Designing a nanobody against a YbjN domain-containing protein

A helical tyrosine, offering both an aromatic ring and hydrogen-bonding groups, is the landmark of this site on the target, a YbjN domain-containing protein from Eubacteriales. All structures and binding outcomes here are computed predictions, not laboratory measurements.

Target sequence: MASYLPDERVDPAAALLEALAYNGIPYRGEKDGVRFVFEDGSRRWETVCRYAPQTVMIYGVYPFPVADKGRALHQANQVNATLTRGGLFLSGERIVLRVSADLFDAYSAQESITRALEYSAGVMKHFWTQMEACAKQSGVFQH

Starting nanobody: QVQLQESGGGLVQAGGSLRLSCAASGNILIIFRMGWYRQAPGKEREFVAAIAWNGGADYADSVKGRFTISRDNAKNTVYLQMNSLKPEDTAVYYCASSRGRYWGQGTQVTVSS

Computed backbone of the complex, before any changes:
Amino acid sequence: MASYLPDERVDPAAALLEALAYNGIPYRGEKDGVRFVFEDGSRRWETVCRYAPQTVMIYGVYPFPVADKGRALHQANQVNATLTRGGLFLSGERIVLRVSADLFDAYSAQESITRALEYSAGVMKHFWTQMEACAKQSGVFQH
Amino acid sequence: QVQLQESGGGLVQAGGSLRLSCAASGNILIIFRMGWYRQAPGKEREFVAAIAWNGGADYADSVKGRFTISRDNAKNTVYLQMNSLKPEDTAVYYCASSRGRYWGQGTQVTVSS
Repeated sequence: MASYLPDERVDPAAALLEALAYNGIPYRGEKDGVRFVFEDGSRRWETVCRYAPQTVMIYGVYPFPVADKGRALHQANQVNATLTRGGLFLSGERIVLRVSADLFDAYSAQESITRALEYSAGVMKHFWTQMEACAKQSGVFQH
Repeated sequence: QVQLQESGGGLVQAGGSLRLSCAASGNILIIFRMGWYRQAPGKEREFVAAIAWNGGADYADSVKGRFTISRDNAKNTVYLQMNSLKPEDTAVYYCASSRGRYWGQGTQVTVSS
């Protein structure tokens, strides 16, 4: 590596904000990341992005509490077996998807983050019905 | 694998209108920024319009005011409404992601005088 090259580390915060602006995704800034609500028709979910060295971690939160944690974990495990990156996990009563973007340099960082954000949203959308089937049902009661 | 499929091209008289569609399909699929490019015979491919996820649109100067890009995110589909068409708009129109990662096969638009 030549001594005149820019610092190999990228600024994850700047790259994330640039990716969100370029892709037309409004967000709310936070101390250690950003937050936004992703909308797909009537489906809405929170997405939280966190900074780490040379990485942006993207958390998509399914908006419904699960009825049975064991069943939800089984379903999440089945989905995880099909993912090319990231994974679903149970956090409290909700299933969360984490996808990370590895950032190699400032030149490629925006595209890496864009691809990770797209994948996060795509997975959340694709498996929505399967995950929703694990949710507590409102208005149902048992005698 | 992502596939982009254009439709809606054809032959139209000058001053007429056409609406192009680009449907994206694939296994786990969202594309935040998509656009249209065109290529006339013997010419380089040129930018026409692009649209971001929130609907923010950019246009080439040659089509501003005549073309409108829009999207239906639920259908993974982007549209190009082309009004006041001119013979100069004759080209193959390609749908693409904004960074050229995915391209469609193109649809022919021919504007007769």

Numbering is sequential along each chain, not by an antibody scheme. Mutations and bare position numbers refer to the binder, while three-letter names such as Tyr22 refer to the target. Each round starts from, and is compared with, the best design so far.

1. Problem: What is the likely effect of isoleucine 30 to leucine in CDR1 with arginine 99 to histidine in CDR3? Solution: No real change is predicted, so the starting design stays. Leucine keeps Ala121 and Gly122 and adds Phe38. Histidine lies against Tyr22 and Thr114, hydrogen bonding to both, but gives up arginine's salt bridge to Glu111 and hydrogen bond to Gln110. The gains and losses may cancel.

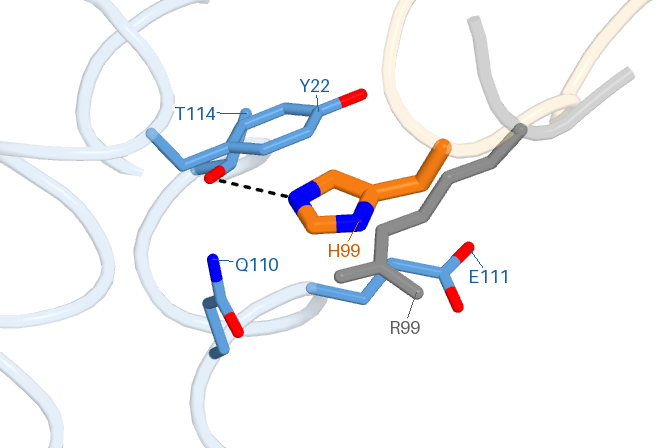
Arginine 99 to histidine near Tyr22, Gln110, Glu111 and Thr114, with the old side chain gray, the new one orange and target residues blue. Only one of the repeated predictions is pictured each time, with dashes for its possible hydrogen bonds; the text follows the consensus of the predictions, so the two can differ.

2. Problem: How would you characterise isoleucine 28 to phenylalanine in CDR1 with asparagine 54 to glutamine in CDR2? Solution: Favourable: predicted binding improves, and both mutations carry forward. The ring keeps isoleucine's contacts with Tyr119, Gly122, Val123 and His126 and reaches Leu83 and Phe127. Fuller coverage of this largely hydrophobic patch plausibly outweighs the hydrogen bonds to Gly24 lost at position 54.

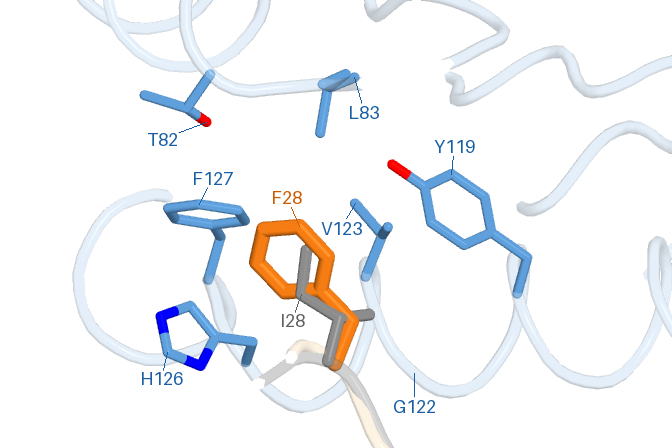
Isoleucine 28 to phenylalanine, with Leu83, Tyr119, His126 and Phe127.

3. Problem: Is phenylalanine 28 to aspartate with isoleucine 31 to threonine, both in CDR1, an upgrade? Solution: No, it is a large predicted downgrade, and neither is kept. Aspartate hydrogen bonds to His126 but abandons the rest of the patch. Position 31 only grazes Glu118 either way, so the likelier cause is putting a charge where nonpolar packing was.

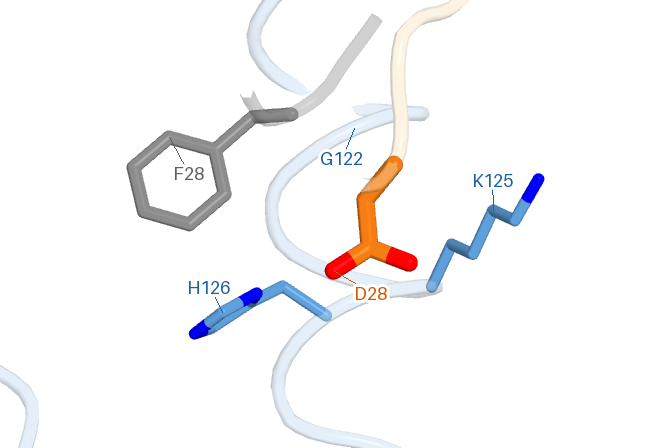
Phenylalanine 28 to aspartate near Gly122, Lys125 and His126, with the old binder laid onto the new pose.

4. Problem: How does isoleucine 31 to leucine with phenylalanine 32 to glycine fare against the best design so far? Solution: It is predicted to fare far worse and is dropped. Phenylalanine 32, in CDR1, sits among Asn23, Ile25, Phe38, Leu117, Glu118 and Ala121. Glycine would presumably leave that pocket empty and make the loop floppier, but the variant has no reliable placement from which to read contacts.

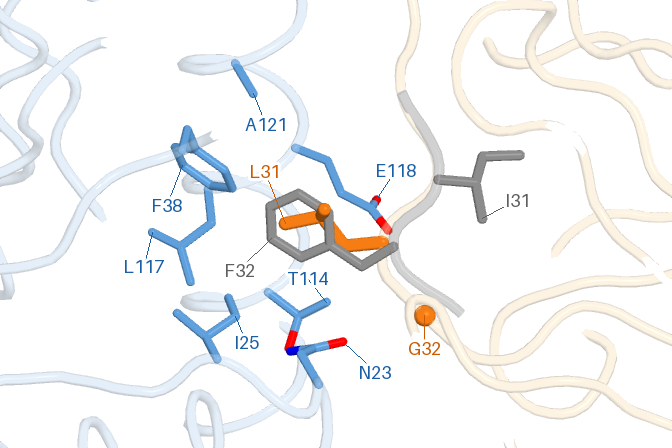
Phenylalanine 32 to glycine and isoleucine 31 to leucine, with Ile25, Phe38, Leu117 and Glu118.

5. Problem: Would phenylalanine 32 to leucine with alanine 52 to threonine in CDR2 tighten or loosen the grip? Solution: Tighten it, as modelled, and both are kept. Leucine loses Ala121 but holds the rest of the pocket and the backbone hydrogen bond to Glu118. Threonine rests against Asn23, which alanine hardly reaches. Either a more comfortable pocket fit or the added packing could explain the gain.

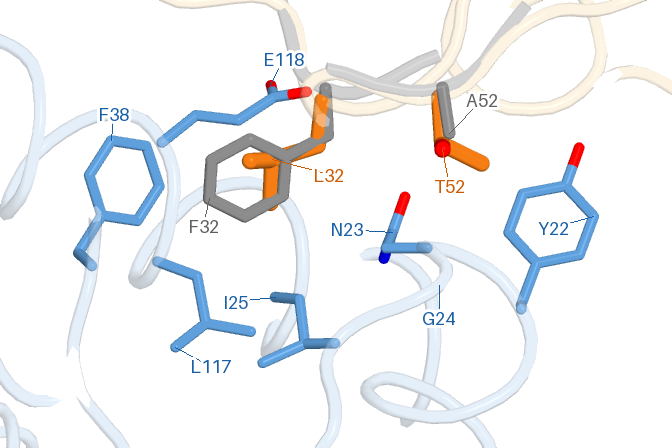
Phenylalanine 32 to leucine and alanine 52 to threonine, with Asn23, Ile25, Phe38 and Leu117.

6. Problem: What happens to binding with isoleucine 31 to threonine and, in CDR3, serine 98 to proline? Solution: It is expected to stay put, and the pair is not adopted. Position 31 still skims Glu118, and proline, like serine, only brushes the surface around Glu111. The binder's arginine 101 stops packing against Arg115, with no apparent net cost.

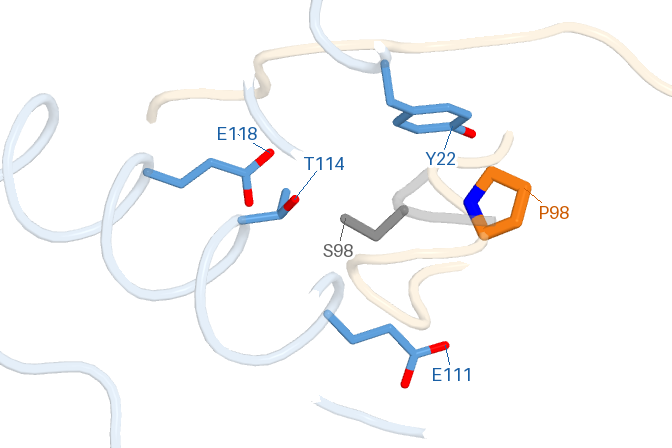
Serine 98 to proline, with Tyr22, Glu111, Thr114 and Glu118.

7. Problem: What is the likely effect of leucine 32 to tyrosine with threonine 52 to serine? Solution: A large loss in predicted binding, so both are discarded. No dependable complex emerges. The pocket by Ile25 and Leu117 accepts phenylalanine and leucine, so tyrosine's hydroxyl may make it too long or too polar. Serine might also weaken the packing against Asn23.

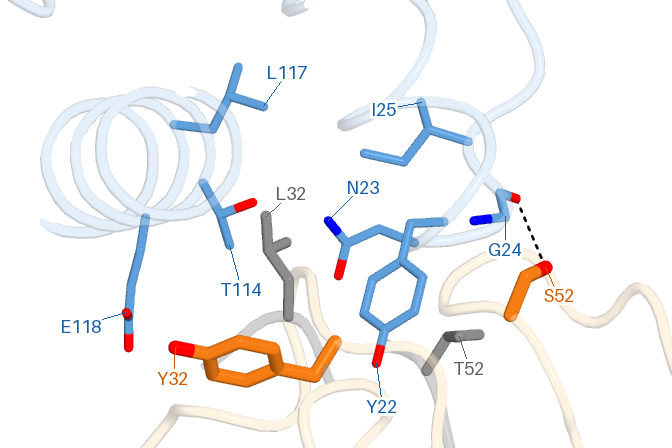
Leucine 32 to tyrosine and threonine 52 to serine, with Asn23, Ile25 and Leu117.

8. Problem: How would you characterise threonine 52 to tyrosine with serine 98 to tyrosine? Solution: Unfavourable: computed binding suffers, and neither stays. Position 52 adds Gly24 to its Asn23 contact. Position 98, previously scarcely engaged, meets Tyr22 and Thr114 and hydrogen bonds to Gln110 and the Glu111 backbone, while the binder's arginine 101 loses its packing against Arg115. These mostly richer contacts do not explain the loss.

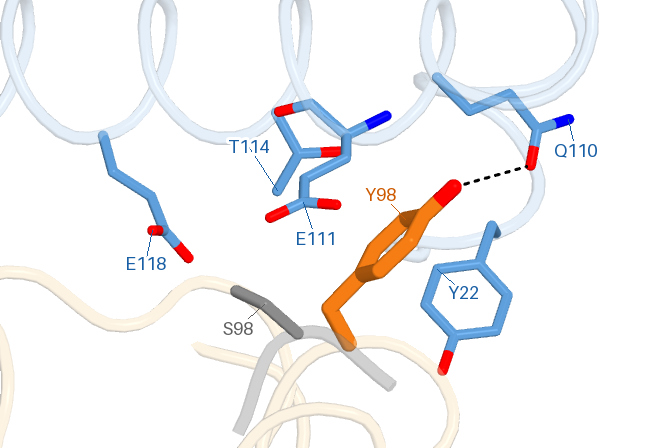
Serine 98 to tyrosine, with Tyr22, Gln110, Glu111 and Thr114.

9. Problem: Is phenylalanine 28 to leucine with arginine 99 to serine an upgrade? Solution: No, it is a predicted sideways move, and the round 5 design stands. Leucine lets go of Leu83 and Phe127 but still covers Tyr119, Gly122, Val123 and His126, suggesting that an aliphatic side chain can serve here. Serine loses Tyr22 and the Gln110 hydrogen bond, so arginine may be contributing little.

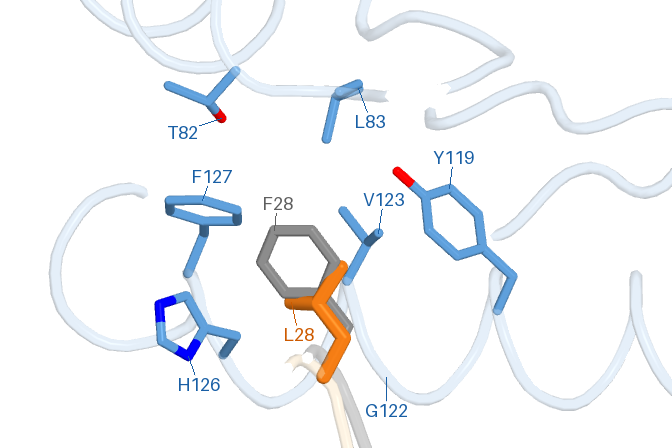
Phenylalanine 28 to leucine, with Leu83, Tyr119, Val123 and Phe127.

10. Problem: How does phenylalanine 28 to glutamate with arginine 101 to proline in CDR3 fare? Solution: It fares worse in the prediction and is set aside. Of the hydrophobic patch, glutamate retains only His126. Proline removes a positive charge near Arg115, but also the packing there, and the binder's arginine 99 loses its bond to Gln110. Any relief of repulsion seems too small to compensate.

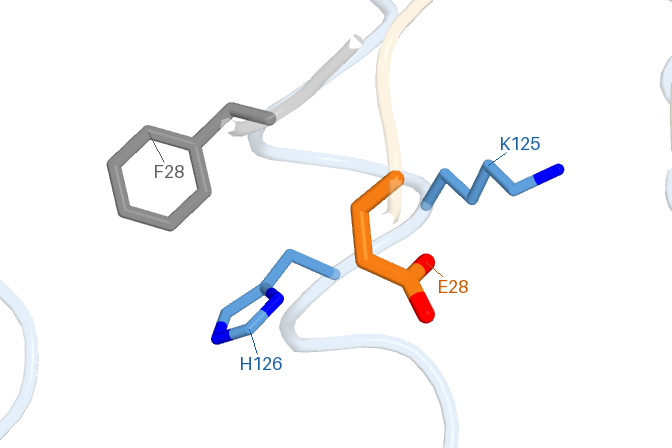
Phenylalanine 28 to glutamate near Lys125 and His126, with the old binder laid onto the new pose.

11. Problem: Would phenylalanine 28 to serine with arginine 33 to valine in CDR1 tighten or loosen the grip? Solution: Loosen it, by prediction, so neither carries forward. Serine hydrogen bonds to His126 but appears too small and polar to cover the patch. Valine touches Asn23, whereas arginine lies along Tyr22 and hydrogen bonds to its backbone. Both losses may matter.

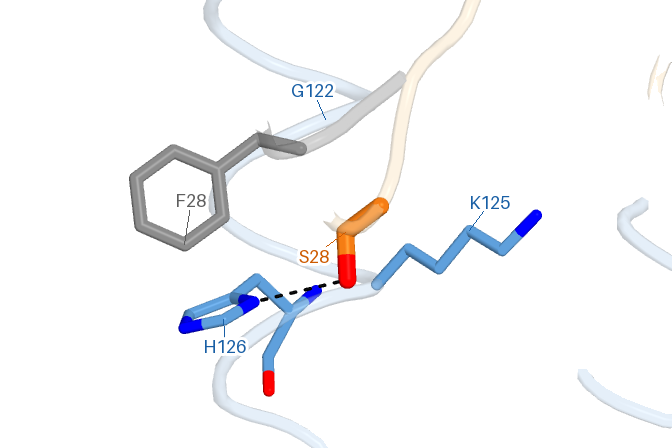
Phenylalanine 28 to serine near Gly122, Lys125 and His126, with the old binder laid onto the new pose.

12. Problem: What happens to binding with isoleucine 30 to glutamine and arginine 33 to phenylalanine? Solution: It is predicted to fall sharply, and the pair is dropped. The variant cannot be placed with confidence. Glutamine may be too polar for isoleucine's seat on Ala121 and Gly122, and a phenyl ring cannot supply arginine's hydrogen bond to the Tyr22 backbone.

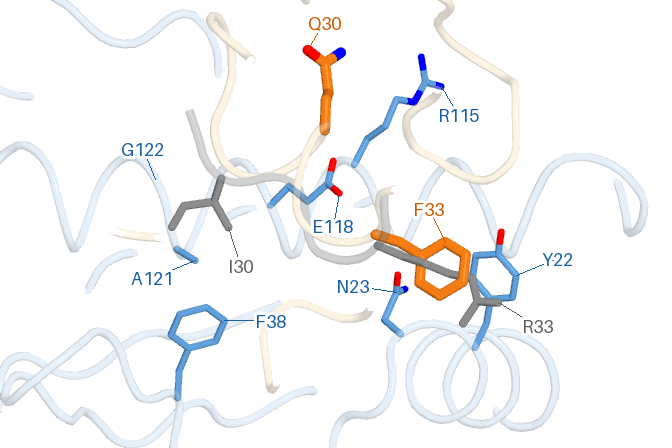
Arginine 33 to phenylalanine and isoleucine 30 to glutamine near Tyr22, Ala121 and Gly122, laid onto the earlier design's pose.

13. Problem: What is the likely effect of leucine 32 to phenylalanine with arginine 33 to asparagine? Solution: A predicted loss, so neither is retained. Phenylalanine touches the same pocket residues as leucine. Asparagine preserves the bond to the Tyr22 backbone but not the packing, and the binder's threonine 52 slips off Asn23. Arginine's length may therefore matter, although the change at 32 could share the blame.

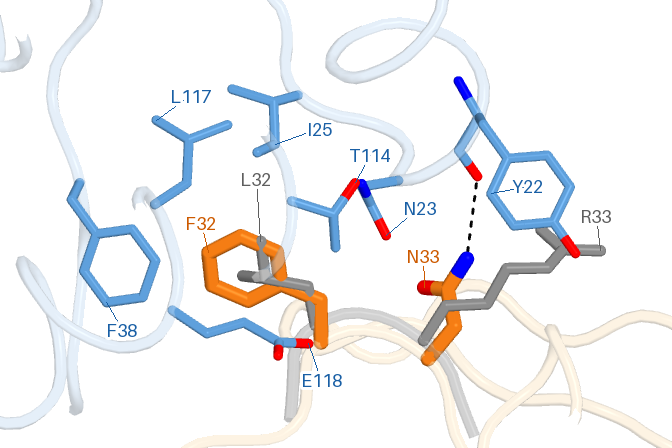
Leucine 32 to phenylalanine and arginine 33 to asparagine, with Tyr22, Asn23, Phe38 and Leu117.

14. Problem: How would you characterise isoleucine 30 to asparagine with arginine 33 to methionine? Solution: Strongly unfavourable for predicted binding, and both are rejected. With no trustworthy pose, the reasons are inferred: asparagine brings a polar amide to the nonpolar surface of Ala121 and Gly122, and methionine, though long, cannot donate a side-chain hydrogen bond to the Tyr22 backbone.

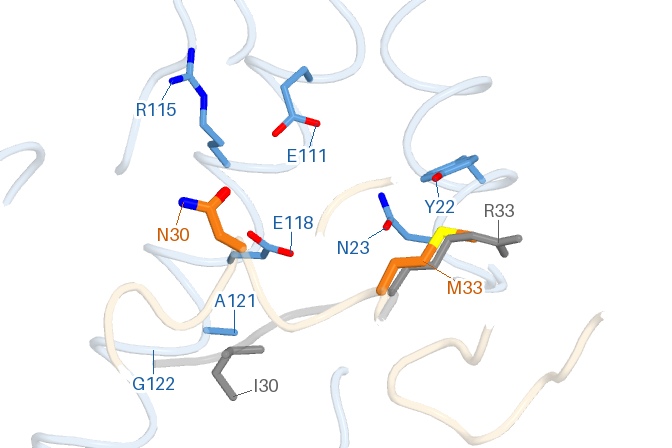
Isoleucine 30 to asparagine and arginine 33 to methionine near Tyr22, Ala121 and Gly122, laid onto the earlier design's pose.

15. Problem: Is phenylalanine 28 to glutamine with leucine 32 to isoleucine an upgrade? Solution: No, it is a modelled downgrade, and the round 5 design remains. Isoleucine reproduces leucine's pocket contacts and backbone bond to Glu118, while glutamine holds only His126. This points to position 28, where even an uncharged polar group seems a poor substitute.

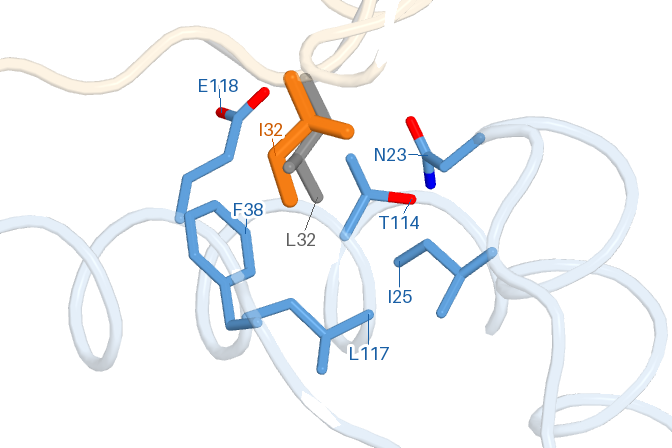
Leucine 32 to isoleucine, with Ile25, Phe38, Leu117 and Glu118.

16. Problem: How does serine 98 to proline with arginine 99 to tyrosine fare? Solution: It is predicted to fare better and becomes the best design so far. Tyrosine keeps arginine's Tyr22 contact and Gln110 hydrogen bond, spreads across Gln110, Glu111 and Thr114, and bonds to Tyr22 through its own backbone. Proline settles onto Thr114, which serine only grazes. Since proline brings no evident gain in round 6, the ring probably leads, though the two may cooperate.

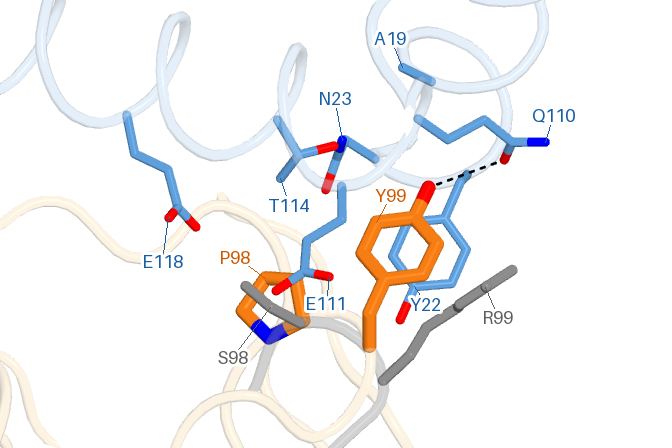
Arginine 99 to tyrosine and serine 98 to proline, with Tyr22, Gln110, Glu111 and Thr114.

17. Problem: Would proline 98 to arginine with tyrosine 99 to glutamate tighten or loosen the grip? Solution: It is expected to loosen, so neither is kept. Arginine leaves Thr114 and forms salt bridges with Glu111 and Glu118, but approaches the like-charged Arg115. Glutamate holds only Tyr22. The new charge pairs apparently cannot repay the lost packing.

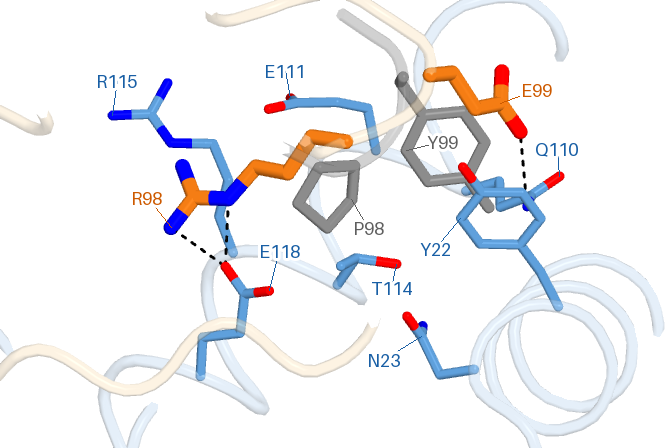
Proline 98 to arginine and tyrosine 99 to glutamate, with Tyr22, Glu111, Arg115 and Glu118.

18. Problem: What happens to binding with isoleucine 30 to glutamine and tyrosine 99 to histidine? Solution: Predicted binding drops steeply, and both are discarded. Histidine covers the same residues as tyrosine but moves a hydrogen bond from Gln110 to Thr114. Glutamine keeps Ala121 and bonds to Lys125 but loses Gly122. Rounds 12 and 14 cast suspicion on polarity at position 30, although losing tyrosine may contribute.

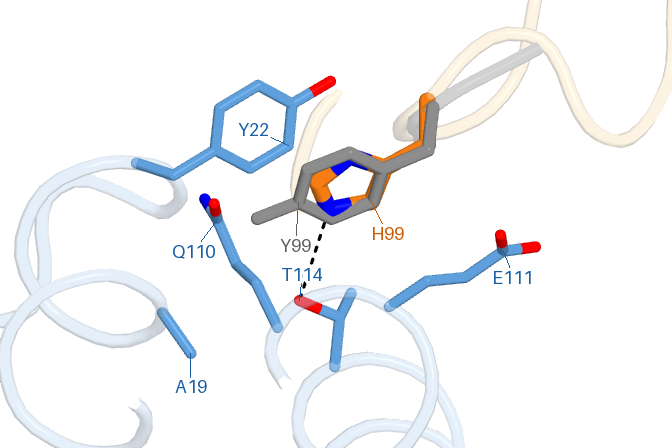
Tyrosine 99 to histidine, with Tyr22, Gln110, Glu111 and Thr114.

The overall best is the round 16 design, which combines the mutations of rounds 2, 5 and 16. It is predicted to bind far better than the start, with a confidently modelled interface.

Final nanobody: QVQLQESGGGLVQAGGSLRLSCAASGNFLIILRMGWYRQAPGKEREFVAAITWQGGADYADSVKGRFTISRDNAKNTVYLQMNSLKPEDTAVYYCASPYGRYWGQGTQVTVSS

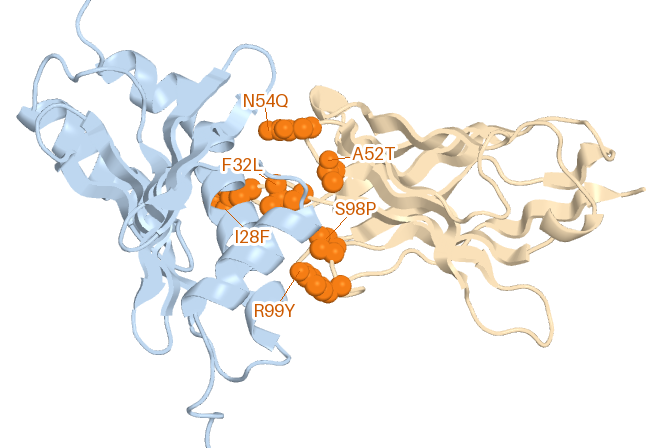
The whole final complex, with the target pale blue, the binder pale orange and side chains that differ from the start as orange spheres.

What does this target want from a binder? Mutations come in pairs here, so the preferences of individual positions are inferred. In CDR1, the predictions favour hydrophobic side chains: phenylalanine, or perhaps leucine, at 28 against Tyr119, Val123 and His126; isoleucine or leucine at 30 over Ala121 and Gly122; and leucine at 32 in the pocket by Phe38 and Leu117, with its backbone bonded to Glu118. At 33 they favour arginine, which both packs against Tyr22 and bonds to its backbone.

In CDR2, the favoured design sets threonine 52 against Asn23 and the never-mutated tryptophan 53 against Phe38 and Asp40. In CDR3, it pairs proline 98 on Thr114 with tyrosine 99 spanning Tyr22 and the helix carrying Gln110. Position 31 hardly participates.

The predictions disfavour polar or charged residues at 28, amides at 30, glycine or tyrosine at 32, the tested replacements for arginine 33, and tyrosines at 52 and 98 together. They also argue against giving up nonpolar packing for extra hydrogen bonds or salt bridges.